The target is a carrier domain-containing protein from Hyphomicrobiales.

Target sequence: MTIETRRIVVDALQKAMGTFDNSELSARLNDPAGNVALSELGLDSLTGIEWCMEIETATGLELDPAVLGRLDTLSAFVAHVAGRIEAK

Starting nanobody, numbered sequentially along the chain: QVQLVESGGGLVQAGGSLRLSCAASGSSISLYNIGWYRQAPGKQRDFLAVINGGGRALYADSVKGRFTISRDNAKNTAYLQMNSLKVEDTAVYYCAALRENEFAFAYWGQGTQVTVSS

Backbone model:
Amino acid sequence: MTIETRRIVVDALQKAMGTFDNSELSARLNDPAGNVALSELGLDSLTGIEWCMEIETATGLELDPAVLGRLDTLSAFVAHVAGRIEAK
Amino acid sequence: QVQLVESGGGLVQAGGSLRLSCAASGSSISLYNIGWYRQAPGKQRDFLAVINGGGRALYADSVKGRFTISRDNAKNTAYLQMNSLKVEDTAVYYCAALRENEFAFAYWGQGTQVTVSS
């Protein structure tokens, strides 16, 4: 997992959902080592699709939003995206 | 469980329009977000659009401005209006249903062929 990939993923999240009111969550999102559960993000099916679309715009990847239902943490999702970048 | 049947596909010249329908049975589409996808031979399935129960829609960049998704919950039907069609829009078009708290489309129609000729 790279710091660049995490930055891309978090920037895409903010485009899809806007800024978070919770200052503690925001700090963990912006910390390269921050531990964030995906369940803390308040995602629904539409915002999950939008998040993946923003990542696709930034990376040129094709992402299946279904992966968000199978992963527990932001770091796991960042690793998934990083793996997809390397497989291109 | 919801069953979906697409209709409205066919042969159309470039620059033309088609309206696809996604008729649901077995359950109300009001319980679902409805999406449209397409797949050309030898290619991966492409996301096109999704609409939630409240009418908010998202579009892939490749079709934004040309395609419009809509729903009529009273008729248990969703629609994809496709304008300014191009040869590269040729594909099998699928509708799909997704519960609001899920990320995987679980219910799919059998597809309708759209062929755009130059």
């Amino acid at each position: 997992m790279t710091i660049e990939t995490r930055r891309i993923v978090v920037d895409a999240l903010q485009k899809a959902m806007g800024t978070f009111d919770n200052s503690e969550l925001s700090a963990r999102l912006n910390d390269p080592a921050g531990n964030v559960a995906l369940s803390e993000l308040g995602l629904d099916s539409l915002t999950g699709i939008e998040w993946c679309m923003e990542i696709e715009t930034a990376t040129g990847l094709e992402l299946d939003p279904a992966v968000l239902g199978r992963l527990d943490t932001l770091s796991a999702f960042v690793a998934h995206v990083a793996g997809r970048i390397e497989a291109k | 469980q919801v069953q979906l049947v697409e209709s409205g596909g066919g042969l159309v010249q470039a620059g033309g329009s088609l309206r696809l329908s996604c008729a649901a049975s077995g359950s109300s589409i009001s319980l679902y977000n409805i999406g449209w996808y397409r797949q050309a031979p030898g290619k991966q399935r492409d996301f096109l659009a999704v609409i939630n129960g409240g009418g908010r829609a998202l579009y892939a960049d490749s079709v934004k401005g040309r395609f419009t998704i809509s729903r009529d919950n009273a008729k248990n039907t969703a629609y994809l209006q496709m304008n300014s069609l191009k040869v590269e829009d040729t594909a099998v078009y699928y509708c799909a249903a997704l519960r609001e708290n899920e990320f995987a489309f679980a219910y799919w129609g059998q597809g309708t062929q759209v062929t755009v000729s130059s």

All structures and binding changes here are computed rather than measured, and reflect how a structure prediction model rates each variant's interface.

Problem: The nanobody's Leu58, in CDR2, rests against target Leu46, Ile49 and Glu50, while its Glu102, in CDR3, only grazes target Ser45. What happens with p.Leu58Tyr and p.Glu102Tyr together?

Solution: The pair is predicted to weaken binding greatly, so the starting design remains the running best. The model cannot place this mutant reliably. A tyrosine may be too bulky for the space Leu58 occupies, but either replacement could be responsible.

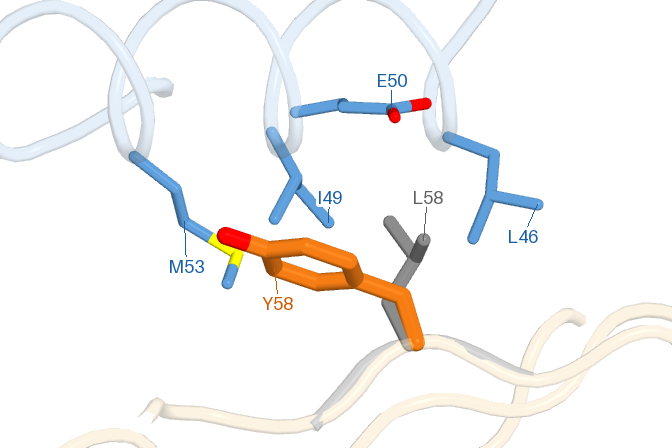
Here p.Leu58Tyr is laid onto the earlier design's pose beside target Leu46, Ile49, Glu50 and Met53, with the old side chain gray, the new one orange and target residues blue. Each close-up shows one of several predicted models, with close polar atoms joined by dashes; some don't hold up in repeat predictions, and the text doesn't count them.

Problem: Phe103 in CDR3 nestles among target Leu43, Asp44, Ser45, Gly48 and Leu68. How does p.Phe103Arg fare?

Solution: It is expected to reduce affinity and is dropped. No dependable binding geometry emerges. Although arginine could in principle pair with target Asp44, a flexible, charged chain is probably a poor substitute for a flat, nonpolar ring among leucines.

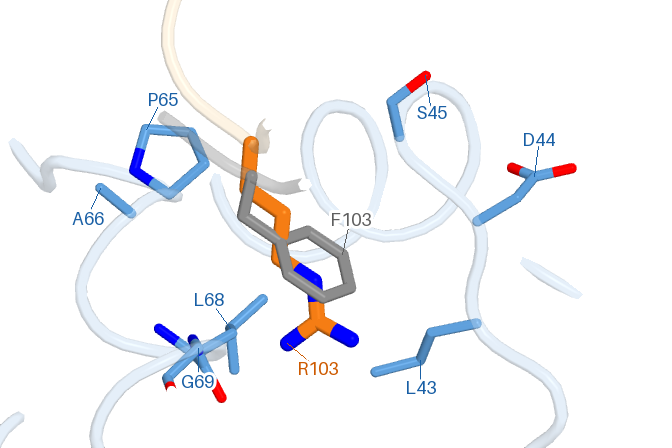
The replacement p.Phe103Arg is shown with target Leu43, Asp44, Ser45, Pro65, Ala66, Leu68 and Gly69.

Problem: In CDR2, Ala57 makes no consistent contact, while Leu58 lies against target Leu46, Ile49 and Glu50. What do p.Ala57Thr and p.Leu58Val do?

Solution: They bring a predicted gain, and this mutant becomes the running best. Thr57 brushes target Leu46, and Val58 meets target Leu46, Glu50 and Met53. Both new side chains are beta-branched, which may steady the strand facing this target helix, though their contributions cannot be separated.

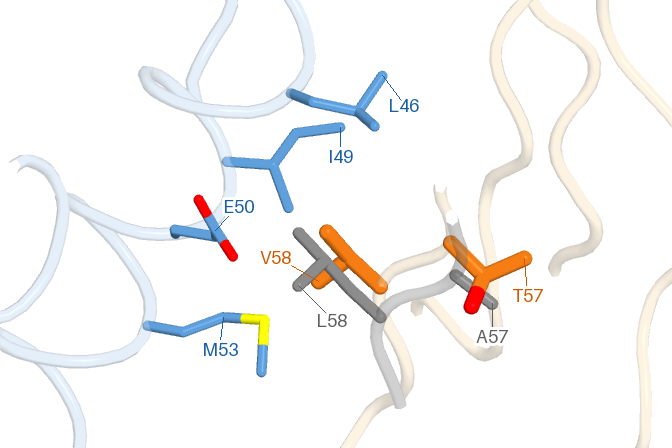
The replacements p.Leu58Val and p.Ala57Thr appear with target Leu46, Ile49, Glu50 and Met53.

Problem: Ala104 in CDR3 touches target Ala66. What comes of a longer, acidic side chain, as in p.Ala104Glu?

Solution: The calculation favors it, and it joins the running best. Glu104 keeps the contact with target Ala66, and binder Phe105 regains a contact with target Ile49 that it had at the start. The loop may be settling more snugly. Attraction to nearby target Arg70 is also conceivable, but no salt bridge is seen.

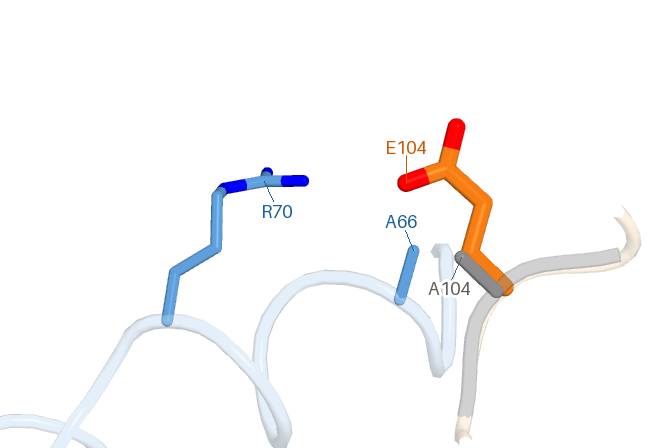
Target Ala66 and Arg70 are drawn beside p.Ala104Glu.

Problem: Leu98 in CDR3 leans on target Ser45. Does swapping it for its isomer, with p.Leu98Ile, make a difference?

Solution: This replacement is predicted to strengthen binding and is carried forward. Ile98 still leans on target Ser45, while binder Phe103 stops packing against target Ala66. The contacts do not explain the gain, although branching closer to the backbone might help brace the loop.

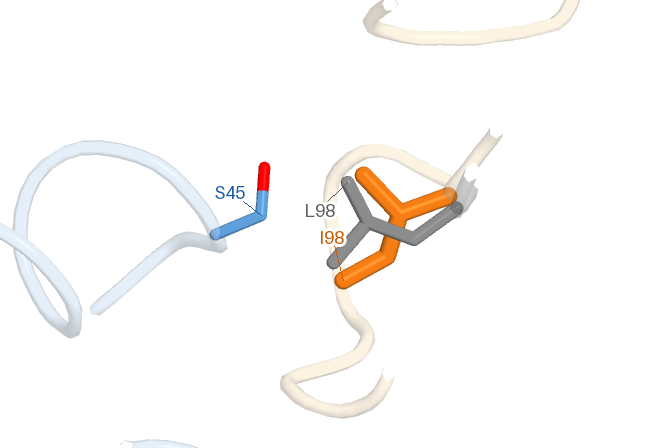
The replacement p.Leu98Ile is shown next to target Ser45.

Problem: Asn52 in CDR2 sits against target Leu46. What is the effect of p.Asn52Arg?

Solution: The result is a large predicted loss, so Asn52 stays. The model finds no convincing complex. Target Leu46 is already surrounded by CDR2 side chains, and a long, charged arginine plausibly crowds this nonpolar spot.

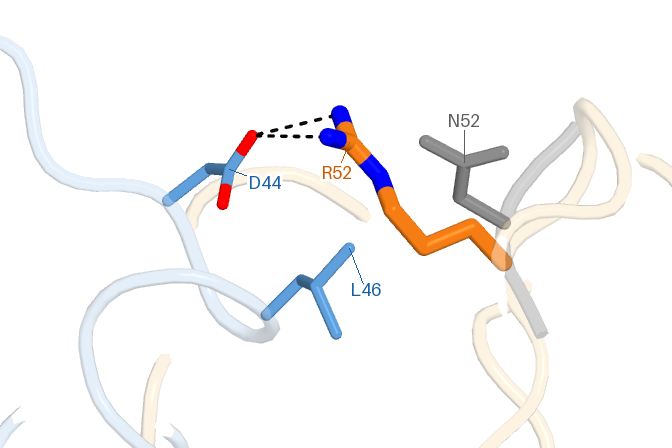
Target Asp44 and Leu46 accompany p.Asn52Arg.

Problem: Neither Asn101 nor Ala106, both in CDR3, keeps a regular contact with the target. What follows from p.Asn101Phe with p.Ala106Lys?

Solution: The pair is expected to enhance affinity, and both enter the running best. Phe101 now lies against target Asp44, whereas Lys106 finds no lasting partner on the target. The surface covered by the ring is a likely explanation, but an indirect contribution from the lysine cannot be excluded.

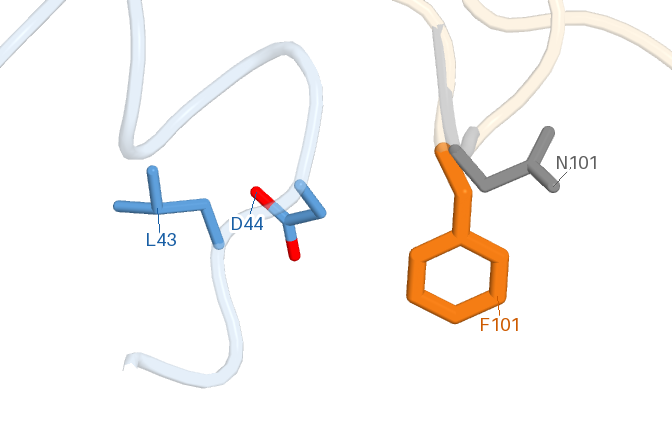
The replacement p.Asn101Phe appears with target Leu43 and Asp44.

Problem: Tyr59 in CDR2 just reaches target Met53. How does the calculation treat p.Tyr59Asn?

Solution: Predicted binding is essentially unchanged, and the running best keeps Tyr59. Asn59 makes the same glancing contact, which suggests that the ring contributes little at this edge of the interface.

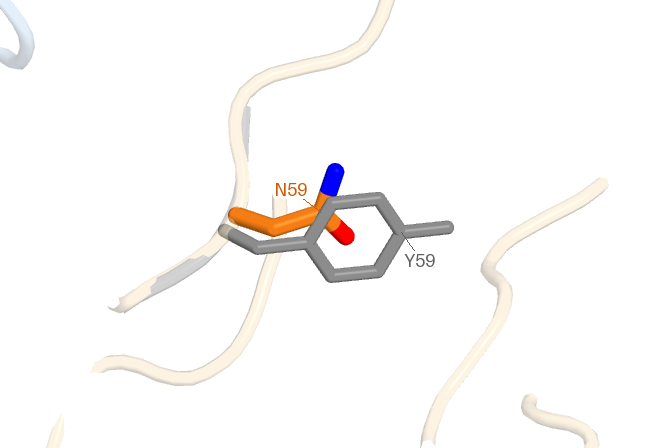
The replacement p.Tyr59Asn is shown with no target residue near enough to draw.

Problem: The binder's Phe101 rests on target Asp44. What does adding a hydroxyl, through p.Phe101Tyr, change?

Solution: Expected affinity stays about level, so Phe101 is retained. Tyr101 rests on the same target residue. The ring they share probably makes the contact, with the hydroxyl adding little.

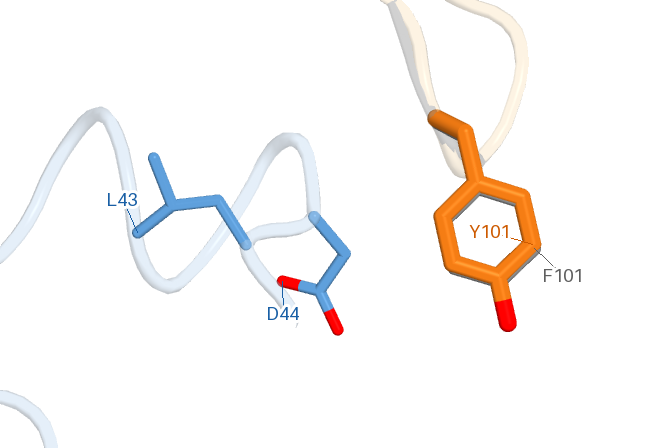
Target Leu43 and Asp44 are drawn with p.Phe101Tyr.

Problem: Glu102 in CDR3 has only a light touch on target Ser45. What does p.Glu102Phe do on its own?

Solution: It is strongly disfavored by the calculation and is discarded. The mutant has no trustworthy placement on the target, and the faint original contact does not explain so large an effect. Glutamate may support the loop's shape or its charge balance. This also means that the earlier loss with two tyrosines need not have come from position 58.

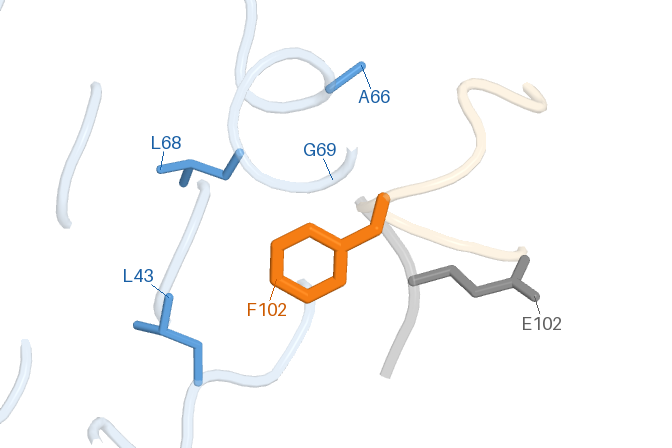
The replacement p.Glu102Phe is shown with target Leu43, Ala66, Leu68 and Gly69.

Problem: Arg56 in CDR2 lies along target Leu46 and forms a salt bridge with target Glu50. Binder Phe103 now contacts target Leu43, Asp44, Ser45, Gly48, Leu68 and Gly69, and its backbone hydrogen-bonds to that of target Ala66. What happens under p.Arg56Tyr plus p.Phe103Asp?

Solution: Binding is predicted to weaken sharply, and the running best stands. The nanobody adopts a different pose, with Tyr56 against target Ile3 and Glu4 and Asp103 lacking any stable contact. Losing the salt bridge and the aromatic packing at once probably undoes the original arrangement, though the share of each is unknown.

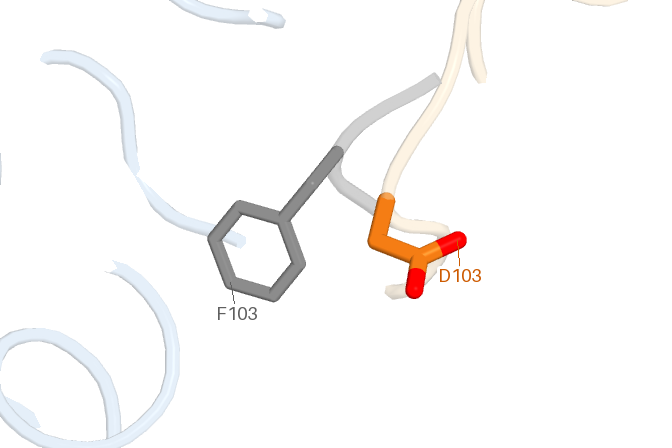
For p.Phe103Asp, the old binder is laid onto the new pose, with no target residue close enough to draw.

Problem: In the running best, Val58 contacts target Leu46 and Glu50. How does the similarly sized side chain of p.Val58Asp perform?

Solution: A steep predicted loss leaves Val58 in place. The model cannot settle on a bound arrangement. Aspartate would put a negative charge beside both a nonpolar leucine and an acidic glutamate, so the cost of shedding water and charge repulsion are both likely causes.

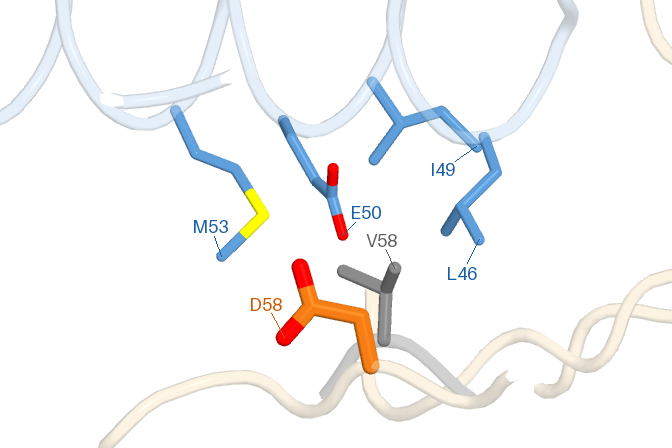
Target Leu46, Ile49, Glu50 and Met53 are drawn around p.Val58Asp.

Problem: Binder Arg56 engages target Leu46 and Glu50, and binder Glu102 skims target Ser45. What is the result of combining p.Arg56Ile and p.Glu102Thr?

Solution: The combination is expected to reduce affinity severely, and neither replacement is kept. How this mutant would sit on the target is uncertain. Isoleucine cannot form the salt bridge to target Glu50, but position 102 is sensitive on its own, so either change may account for the loss.

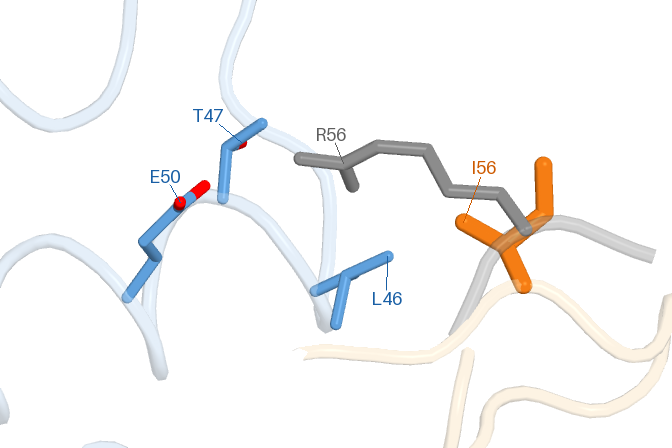
The replacement p.Arg56Ile appears with target Leu46, Thr47 and Glu50.

Problem: In CDR3, Ile98 touches target Ser45 and Phe101 touches target Asp44. Where do p.Ile98Leu and p.Phe101Asp lead?

Solution: The calculation heavily disfavors this mutant, and the running best is unchanged. Leu98 still touches target Ser45, but Asp101 loses the contact its predecessor made. Repulsion from target Asp44 plausibly compounds the loss of the ring, and undoing the earlier favorable replacement at position 98 may add to the cost.

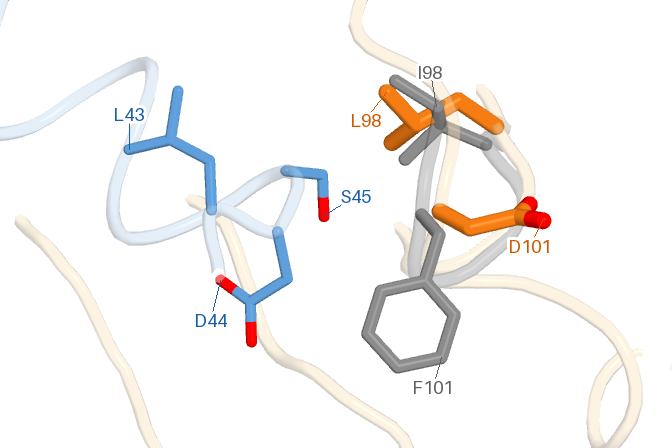
The replacements p.Ile98Leu and p.Phe101Asp are shown with target Leu43, Asp44 and Ser45.

Problem: The binder's Phe103 spans the target surface from Leu43 across to Leu68 and Gly69. What happens with the small, polar side chain of p.Phe103Ser?

Solution: Predicted affinity falls a long way, so Phe103 remains. No reliable complex is obtained. Serine could still offer a backbone hydrogen bond, so the missing ring is the likelier cause, in keeping with the arginine and aspartate mutants at this position.

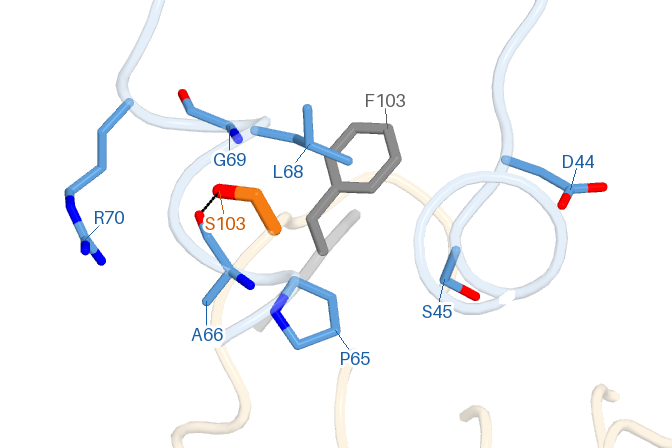
Target Asp44, Ser45, Pro65, Ala66, Leu68, Gly69 and Arg70 are drawn with p.Phe103Ser.

Problem: Val58 in CDR2 sits against target Leu46 and Glu50, and Phe105 in CDR3 against target Ile49. How do p.Val58Ser and p.Phe105Trp fare together?

Solution: They are predicted to weaken binding and are not adopted. Ser58 touches and hydrogen-bonds to target Glu50, Trp105 stays on target Ile49, and binder Phe103 gains packing against target Ala66. However, target Leu46 loses its contacts with both position 58 and binder Asn33. The new hydrogen bond may not repay that lost packing, although the bulkier tryptophan could also be at fault.

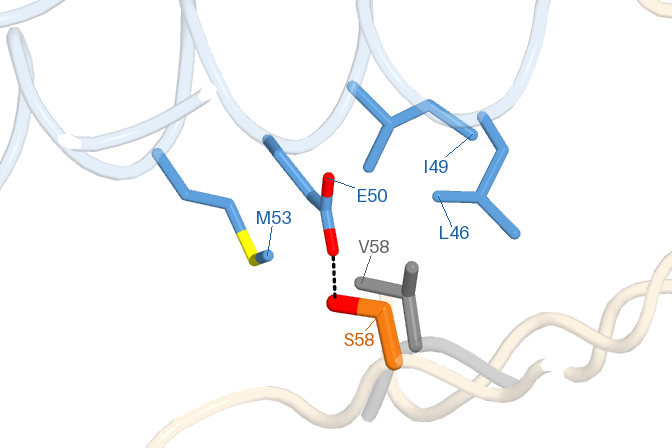
The replacement p.Val58Ser appears with target Leu46, Ile49, Glu50 and Met53.

The best design overall carries p.Ala57Thr, p.Leu58Val, p.Leu98Ile, p.Asn101Phe, p.Ala104Glu and p.Ala106Lys. It is predicted to bind far more strongly than the starting nanobody, and its interface is modelled with confidence.

Final sequence: QVQLVESGGGLVQAGGSLRLSCAASGSSISLYNIGWYRQAPGKQRDFLAVINGGGRTVYADSVKGRFTISRDNAKNTAYLQMNSLKVEDTAVYYCAAIREFEFEFKYWGQGTQVTVSS

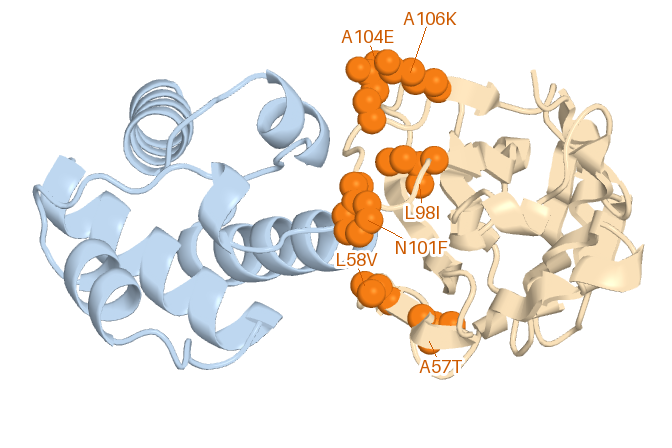
The whole final complex is shown with the target pale blue, the binder pale orange and the side chains that differ from the start as orange spheres.

The predictions favor a binder that covers the target's nonpolar Leu46, Ile49 and Met53, here using Asn33 in CDR1, framework Phe47, Val50, Asn52, Arg56 and Val58 in CDR2, and Phe105 in CDR3. Within that group, they prefer a compact, nonpolar side chain at 58 and asparagine over arginine at 52. Arg56 and its salt bridge to target Glu50 look worth keeping, although that residue is only replaced alongside others.

In CDR3, the calculation favors phenylalanine at 103, lying between target Leu43 and Leu68. It also favors isoleucine at 98 against target Ser45, which takes hydrogen bonds from binder Asn33 and the backbone of binder Glu100. Phenylalanine and tyrosine serve equally at 101, and glutamate is preferred at 104 and at 102, despite how little the latter touches.

The changes to avoid, by these predictions, are charged or small polar residues at binder position 103, arginine at 52, aspartate at 58 and probably at 101, where it would face an acidic target residue, and giving up Glu102.